The target is a PemK family protein from Candidatus Wolfebacteria. Its binding site combines an exposed strand edge with a largely hydrophobic surface around the C-terminal helix.

Target sequence: MKKGDIVLVSFPFTDFDNSKLRPAVVLISENNYGDVCLCFITSKIINGKDSIIINKNDNNFQKTGLKVDSTIRVGKIATLEKKIIVGKIGSISITHMKVLNKILREIFYL

Starting design, an 84-residue minibinder: QEAALVFSVEEIGGVRVRWAELSEEGSEAAPEFRAIVRRFRETGDRERLARELAALFRRHGIDSPEDPKALPLDLILKLLAEAQ

Backbone model:
Amino acid sequence: MKKGDIVLVSFPFTDFDNSKLRPAVVLISENNYGDVCLCFITSKIINGKDSIIINKNDNNFQKTGLKVDSTIRVGKIATLEKKIIVGKIGSISITHMKVLNKILREIFYL
Amino acid sequence: QEAALVFSVEEIGGVRVRWAELSEEGSEAAPEFRAIVRRFRETGDRERLARELAALFRRHGIDSPEDPKALPLDLILKLLAEAQ
């Protein structure tokens, strides 16, 4: 698991009958405490400076493992325990990785 | 209205999630964050940067039980290294 991987996150006990798998892009996959840093992906289309829209017509969409047009919410960064990641479904493109890095630098005033 | 970085902690399904989020409502952390980065650009002192950012996160309610090195500090340090 590395930066740019798209993974599914499963929060336990949020709804025993309907645990929702949430796709997310990995930003940092290693620390001393078994935490990962990621930003979630939504099927809502959000057009903003801190978002990346992934269109299903993009050349590399199939590599993402996503099924519909989606938005990476780069402006909402989560740090959480690695053990709730159930698996990798794909990765973002090189083009989206460059945009991701640009947005991350802007978020942190770099 | 100035966008600002906001830090919070949420429990979802028994899992602690530490958030770093852009907000239109603004955060008092943003001016201090910019000052820390400005000092880093002037000094190149990465240890000071890490220490000051960890303290900033802590002051704004980012809970780390034992370690001020909680993410996203690792992400920030990696991005700062790439930006030189």
């Amino acid at each position: 698991m590395k930066k740019g991987d798209i993974v599914l996150v499963s929060f336990p006990f949020t709804d025993f009958d309907n645990s929702k798998l949430r796709p997310a892009v990995v930003l940092i996959s290693e620390n001393n405490y078994g935490d990962v840093c990621l930003c979630f992906i939504t099927s809502k289309i959000i057009n903003g400076k801190d978002s990346i829209i992934i269109n299903k017509n993009d050349n590399n969409f199939q590599k993402t493992g996503l099924k519909v047009d989606s938005t990476i919410r780069v402006g909402k960064i989560a740090t959480l325990e690695k053990k709730i990641i159930v698996g990798k479904i794909g990765s973002i493109s090189i083009t989206h990785m460059k945009v991701l890095n640009k947005i991350l630098r802007e978020i942190f005033y770099l | 209205q100035e966008a600002a970085l906001v830090f919070s902690v949420e429990e979802i399904g028994g899992v602690r999630v530490r958030w770093a989020e852009l907000s239109e409502e603004g955060s008092e952390a943003a001016p201090e964050f910019r000052a820390i980065v400005r000092r880093f650009r002037e000094t190149g002192d990465r240890e000071r940067l890490a220490r000051e950012l960890a303290a900033l996160f802590r002051r704004h309610g980012i809970d780390s039980p034992e370690d001020p090195k909680a993410l996203p500090l690792d992400l920030i340090l990696k991005l700062l290294a790439e930006a030189q």

Structures and effects on binding alike come from a model's predictions and are not measured. The binder's second strand pairs with the target backbone at G75, I77 and T79, while its first and fourth helices cover target L27, I28, L104 and F108 through L110. Each variant is made from the incumbent, the best design so far, and compared with it.

The first variant carries A20K, in the second strand, where the alanine forms a backbone hydrogen bond with target I77. Predicted binding is weaker, and A20 stays. The model cannot place this binder with confidence. A side chain does not supply backbone hydrogen bonds, but it can obstruct them, and a long, charged lysine may not fit where the strands meet.

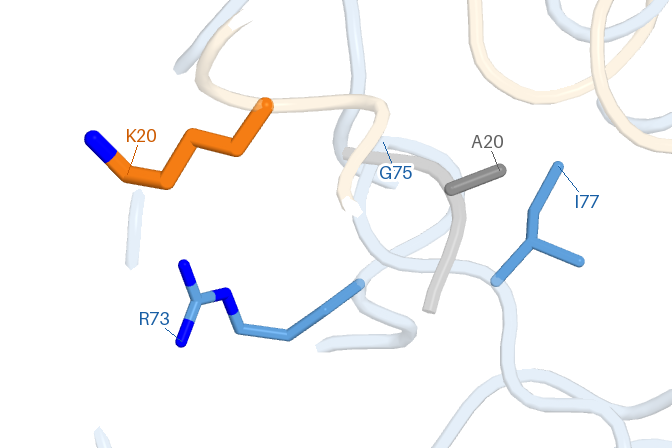
A20K is laid onto the earlier design's pose, with the old side chain gray, the new one orange, and target R73, G75 and I77 blue. In every panel, a dashed line is a polar contact in that particular model; a bond that most other predictions lack is treated as absent in the text.

The next variant combines R18Y and L71M. Binder R18, in the second strand, forms a salt bridge with target D35 and both touches and pairs with T79; binder L71, in a loop, lies against target I28, D35, V36, C37 and T79. The variant ranks higher and becomes the incumbent. Y18 keeps the backbone bond, but the salt bridge is gone, M71 has no lasting contact, and binder D67 loses target Y33. These losses do not explain the gain, and neither change can be credited alone.

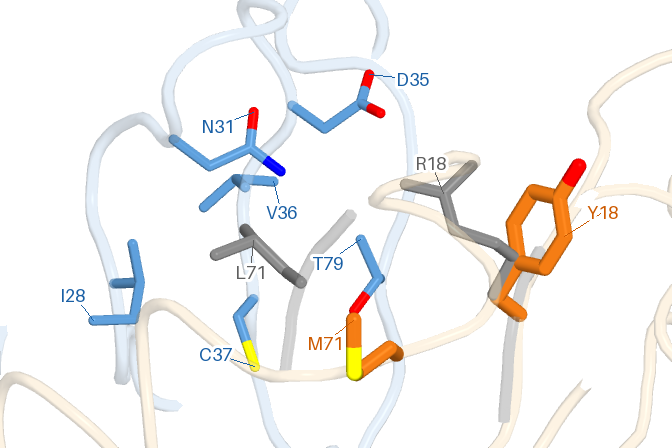
R18Y and L71M are shown with target I28, N31, D35, V36, C37 and T79.

D67Q alters a third-helix residue that now has no stable target contact, and its companion K78Q alters a fourth-helix lysine resting on target I28. Predicted binding is essentially unchanged, so neither is kept. Q78 still meets I28 and hydrogen bonds to target K3, while neighboring binder residues gain some contacts and lose others. These shifts may simply cancel.

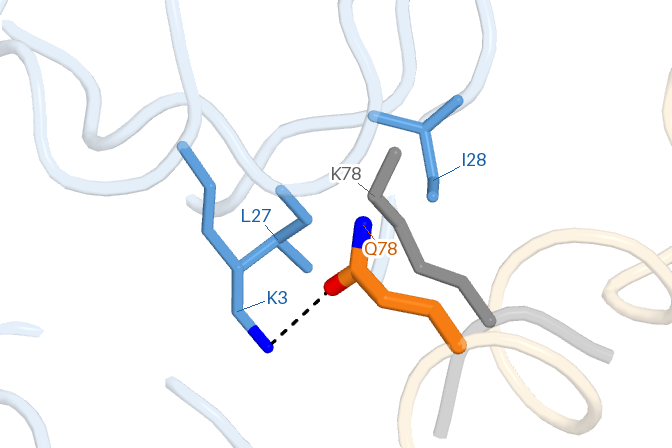
K78Q is shown with target K3, L27 and I28.

R16E and I76N come next. Binder R16, in the second strand, grazes target T79 and L80, and binder I76, in the fourth helix, sits against target F108. This variant ranks far worse and is dropped, with no reliable bound arrangement to inspect. Putting a polar amide against a phenylalanine ring is a plausible cost, although the charge reversal at position 16 could also contribute.

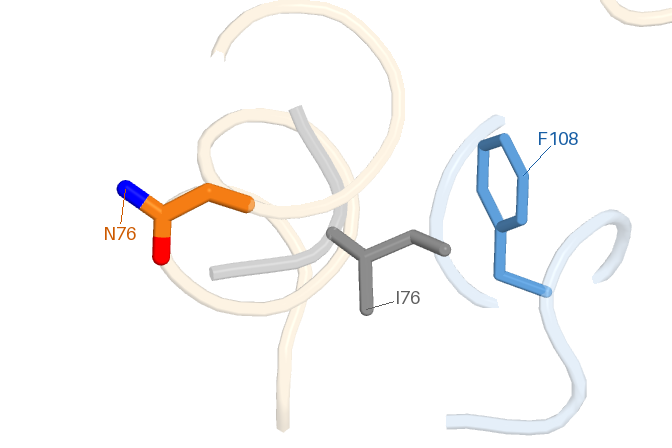
I76N is laid onto the earlier design's pose beside target F108.

Another variant pairs V17S with D74H. The second-strand valine contacts target F11 and L80, whereas the fourth-helix aspartate only brushes target I28, N31 and N32. Predicted binding is greatly reduced, and the incumbent stands. Again the placement is uncertain. Serine is less hydrophobic than valine and less inclined to form a strand, which may loosen the pairing, but its effect cannot be separated from that of D74H.

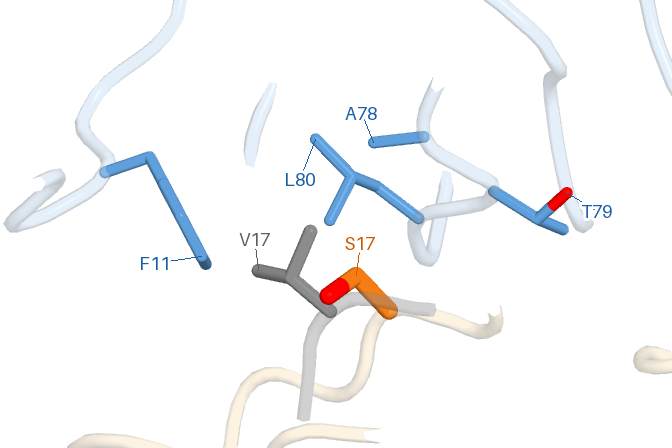
V17S is shown with target F11, A78, T79 and L80.

R16I, R41Y and K69I are tried together. Binder R16 lightly touches target T79 and L80, first-helix R41 just reaches target L110, and third-helix K69 forms a salt bridge with target D35. The set is expected to hurt and is discarded. I16 remains marginal, Y41 settles against L110, and I69 makes no persistent contact. Losing the salt bridge may outweigh the added packing.

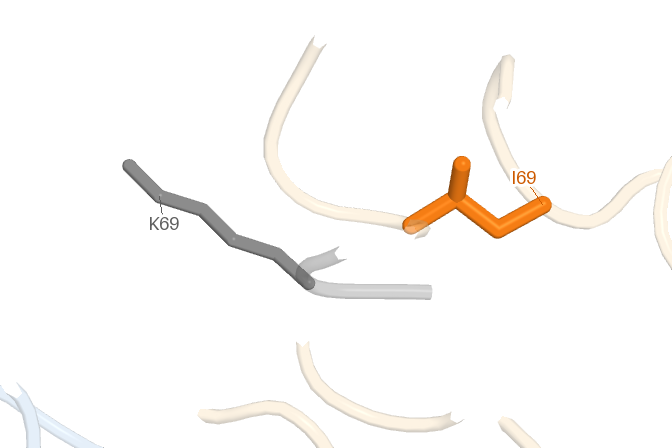
K69I is shown with the old binder laid onto the new pose and no target residue near enough to draw.

In the fourth helix, L80V changes a leucine touching target L110, and E82L changes a glutamate paired with target K3. The variant ranks lower and is not kept. V80 still reaches L110, L82 meets target I28, and binder M71 gains target T79. The new nonpolar contacts may fail to repay the lost charge pair or the shorter side chain at position 80.

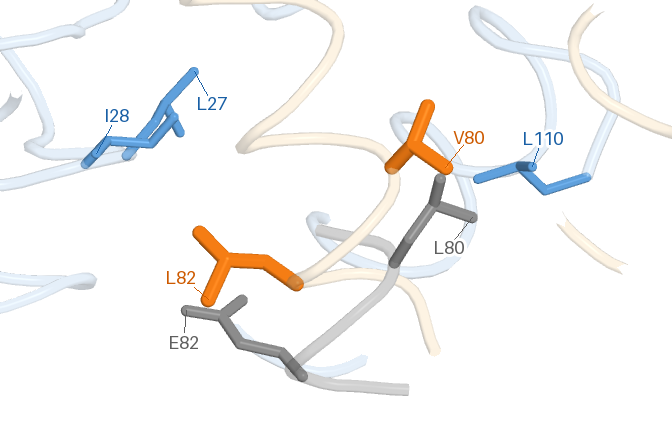
E82L and L80V are shown with target L27, I28 and L110, with the old binder laid onto the new pose.

K78Q returns alongside D67V and A83E. Binder K78 touches target I28, D67 has no regular partner, and fourth-helix A83 skims target R105. Predicted binding is improved, and all three changes enter the incumbent. E83 forms a salt bridge with R105, Q78 hydrogen bonds to target K3 and the L27 backbone, and V67 has no stable contact. Removing a positive charge and adding a negative one probably suits this basic patch, although the valine may contribute indirectly.

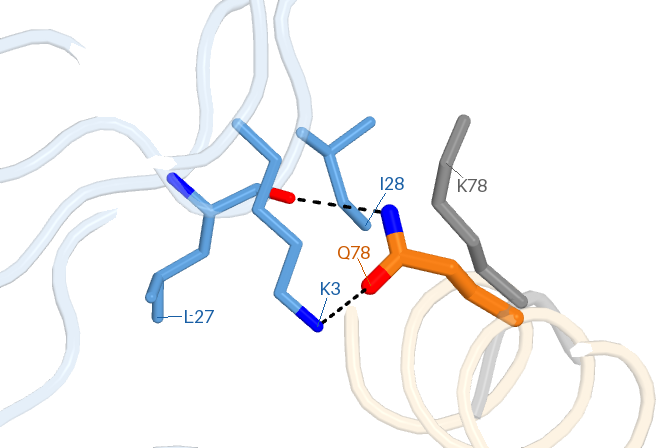
K78Q appears beside target K3, L27 and I28.

The following variant carries A20R and I76V. Binder A20 pairs with the backbone of target I77, and binder I76 now touches target F108 and L110. It ranks far lower, leaving the incumbent in place. No dependable complex emerges. As with lysine, a long cationic residue may crowd position 20, though trimming I76 could add to the damage.

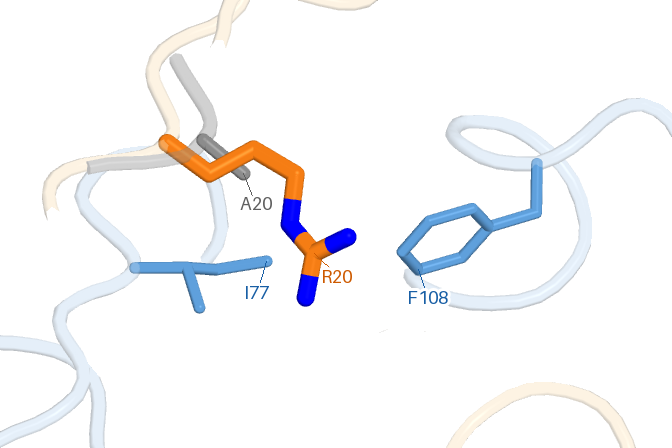
A20R is shown with target I77 and F108.

L80F, on its own, replaces the fourth-helix leucine that lies against target L110. The change is expected to help and is carried forward. F80 itself makes only glancing contact with L110, but binder M71, P72 and Q78 gain contacts with target T79, F108 and I28, respectively. The larger ring may act by adjusting how the helix sits, which would fit the poorer showing of the variant with valine here.

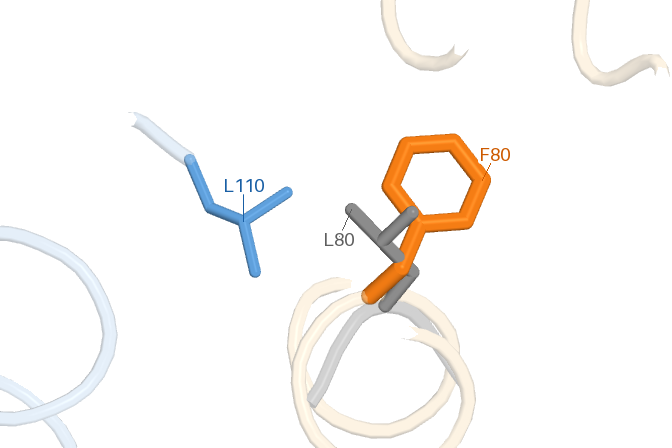
L80F is shown with target L110.

E21W is then combined with L79I. Second-strand E21 forms a salt bridge with target K76, and fourth-helix L79 contacts target L104, R105 and L110. Predicted binding is much weaker, so both original residues stay. W21 touches K76 without complementing its charge, and I79 keeps the leucine's partners, while binder L22 and Q78 lose some packing. The missing salt bridge is a likely cause, but a β-branched isoleucine could also disturb the helix.

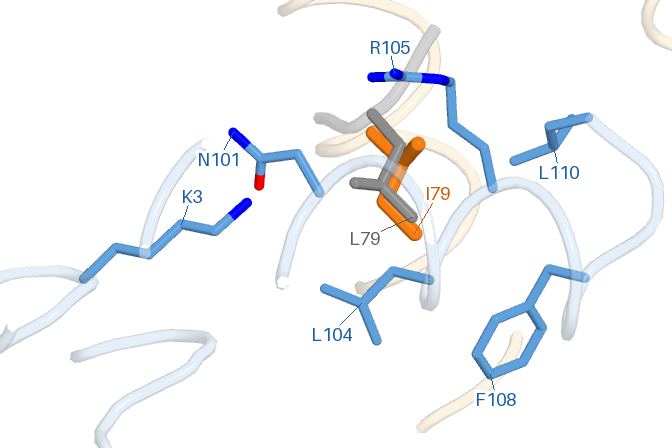
L79I is shown with target K3, N101, L104, R105, F108 and L110.

A3R changes a loop residue near the binder's N terminus that is in faint contact with target K49 and Y109. The variant ranks worse and is set aside. R3 gains a salt bridge with target D50 and a backbone hydrogen bond to Y109, and binder E82 pairs with target R105. The contacts do not account for the result: new salt bridges need not bring a net benefit.

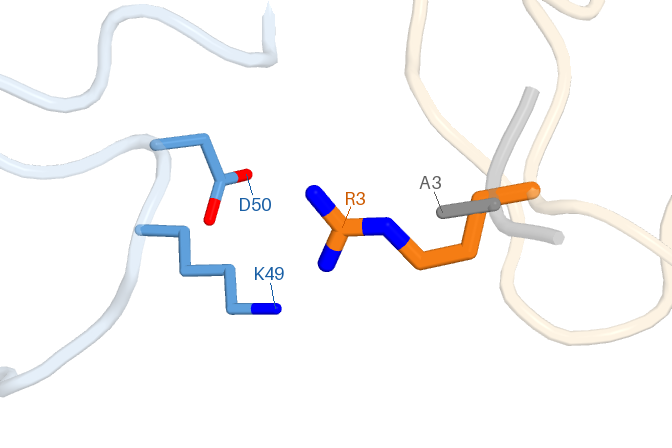
A3R is shown with target K49 and D50.

Next come E11R and W19I. First-strand E11 has no consistent target contact, while second-strand W19 spans target F13, F40, K76 and A78. Predicted binding is reduced, and the incumbent is retained. Of those partners, I19 keeps only K76. Isoleucine probably cannot cover the broad surface that the indole ring occupies, although E11R is not tested separately.

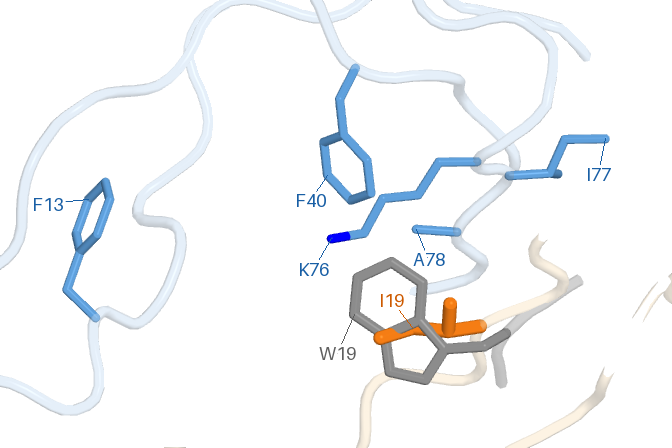
W19I is shown with target F13, F40, K76, I77 and A78.

S8R and V15R place an arginine in each of the first two strands. Binder S8 has no settled partner on the target, and V15 touches target F11 and I84. Predicted binding is stronger, making this the incumbent. R8 has no lasting contact, R15 lies against target F13, and binder W19 gains target F11. Arginine can stack favorably on an aromatic ring, which may help here, but the credit belongs to the pair.

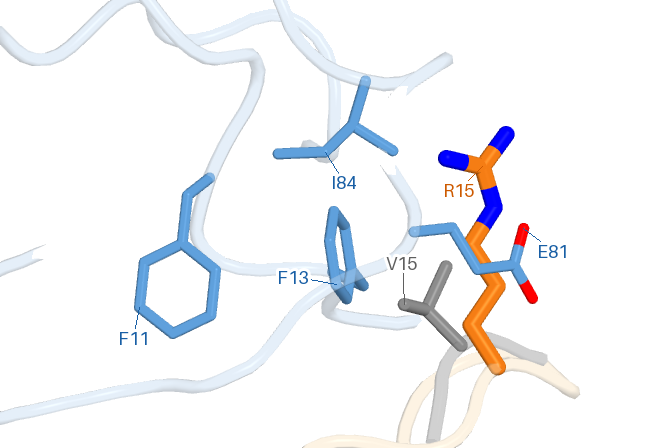
V15R is shown with target F11, F13, E81 and I84.

V67Q revisits the third helix, where the valine does not regularly touch the target. This change is expected to hurt, and V67 remains. Glutamine finds no steady partner either, and neighboring binder E66 loses its contact with target Y33. The effect is presumably indirect, perhaps through the position of the helix. It also suggests one reason K78Q fares better with D67V and A83E than with D67Q.

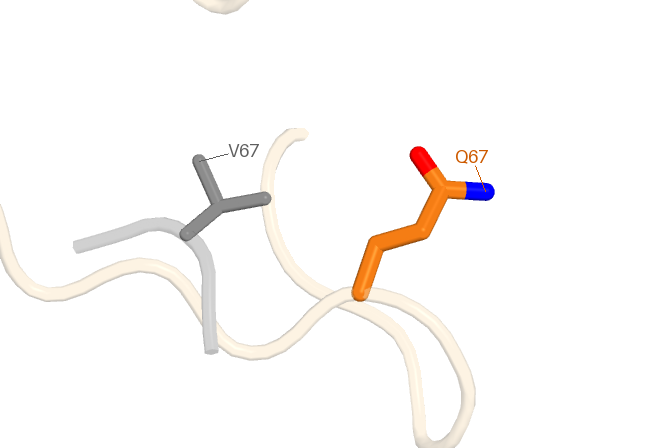
V67Q is shown with the old binder laid onto the new pose and no target residue within drawing range.

A3R is now joined by L75I. In this incumbent A3 has no stable contact, and fourth-helix L75 nestles among target L27, I28 and F108. The pair ranks lower and is dropped. I75 exchanges L27 for target I77, R3 pairs with target D50, and binder R8 comes close to the like-charged target K76. Repulsion or altered packing may matter, but A3R is already unfavorable alone, so the role of L75I is unclear.

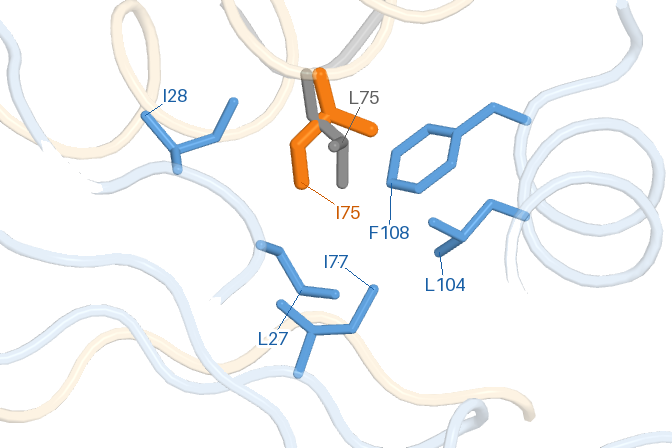
L75I is shown with target L27, I28, I77, L104 and F108.

Another variant couples A3R, at the same unengaged alanine, with W19I, where the tryptophan now covers target F11, F40, K76 and A78. Predicted binding is sharply reduced, and neither change is adopted. I19 touches only target F13, which binder R15 no longer reaches. R3 again pairs with target D50, and binder R8 approaches target K76. The size of the drop suggests that losing the indole adds to the cost of A3R.

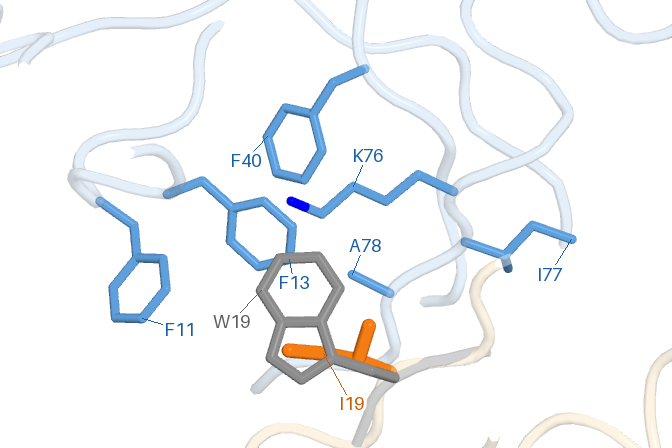
W19I is shown with target F11, F13, F40, K76, I77 and A78.

A3R with E11R changes two binder residues that lack persistent target contacts. The variant ranks worse, and the incumbent holds. R11 stays unengaged, R3 pairs with target D50, and binder R8 again lies near target K76. Repulsion may contribute, though it cannot be the whole explanation, since A3R also ranks lower without R8.

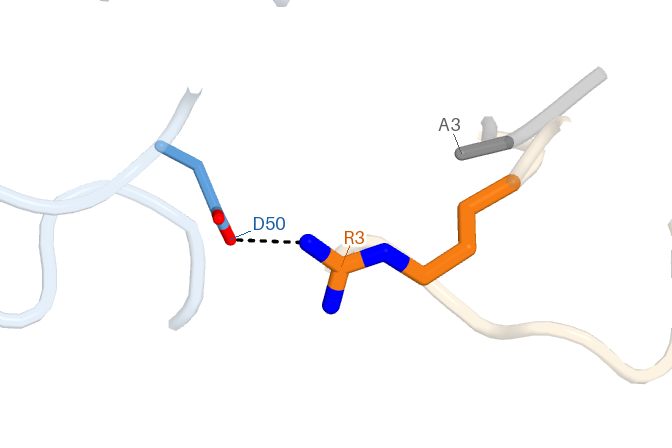
A3R is shown with target D50.

The best design overall is the incumbent carrying S8R, V15R, R18Y, D67V, L71M, K78Q, L80F and A83E. It ranks far better than the starting design, and its interface is predicted with confidence.

Final sequence: QEAALVFRVEEIGGRRVYWAELSEEGSEAAPEFRAIVRRFRETGDRERLARELAALFRRHGIDSPEVPKAMPLDLILQLFAEEQ

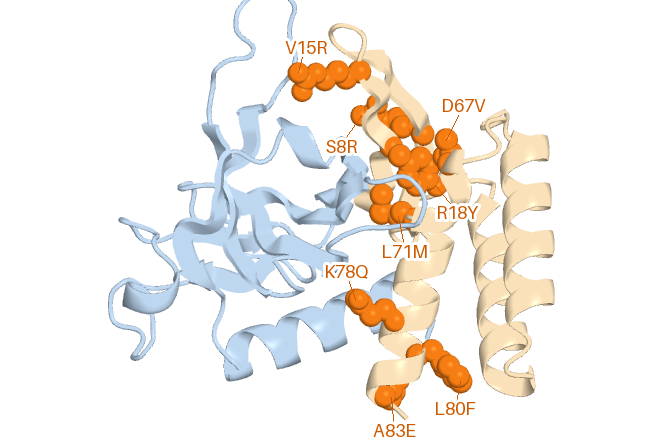
The whole final complex is shown with the target pale blue, the binder pale orange, and side chains that differ from the start as orange spheres.

For this target, the predictions favor a binder strand whose positions 18, 20 and 22 pair with the backbone of target T79, I77 and G75. Along it they favor a hydrophobic residue at 17 against target L80, a broad aromatic at 19 over target F11 and F40, a small residue at 20, and an acid at 21 beside target K76. Arginines at 8 and 15 are favored as a pair, as are Y18 and M71.

On the helical side, the favored design covers target L27, I28, L104, F108 and L110 with nonpolar binder residues L75, I76 and L79, supported by F33 and V37. Phenylalanine at 80 and valine at 67 appear to help indirectly. At the rim, glutamine at 78 and acids at 82 and 83 suit the region around target K3 and R105.

The predictions disfavor long cationic side chains at binder position 20, arginine at 3, and glutamine in place of V67. With less certainty, because the changes come in combinations, they also argue against polar residues at 17 or 76, a smaller side chain at 19, and giving up the salt bridges at 21 or 82 for nonpolar contact.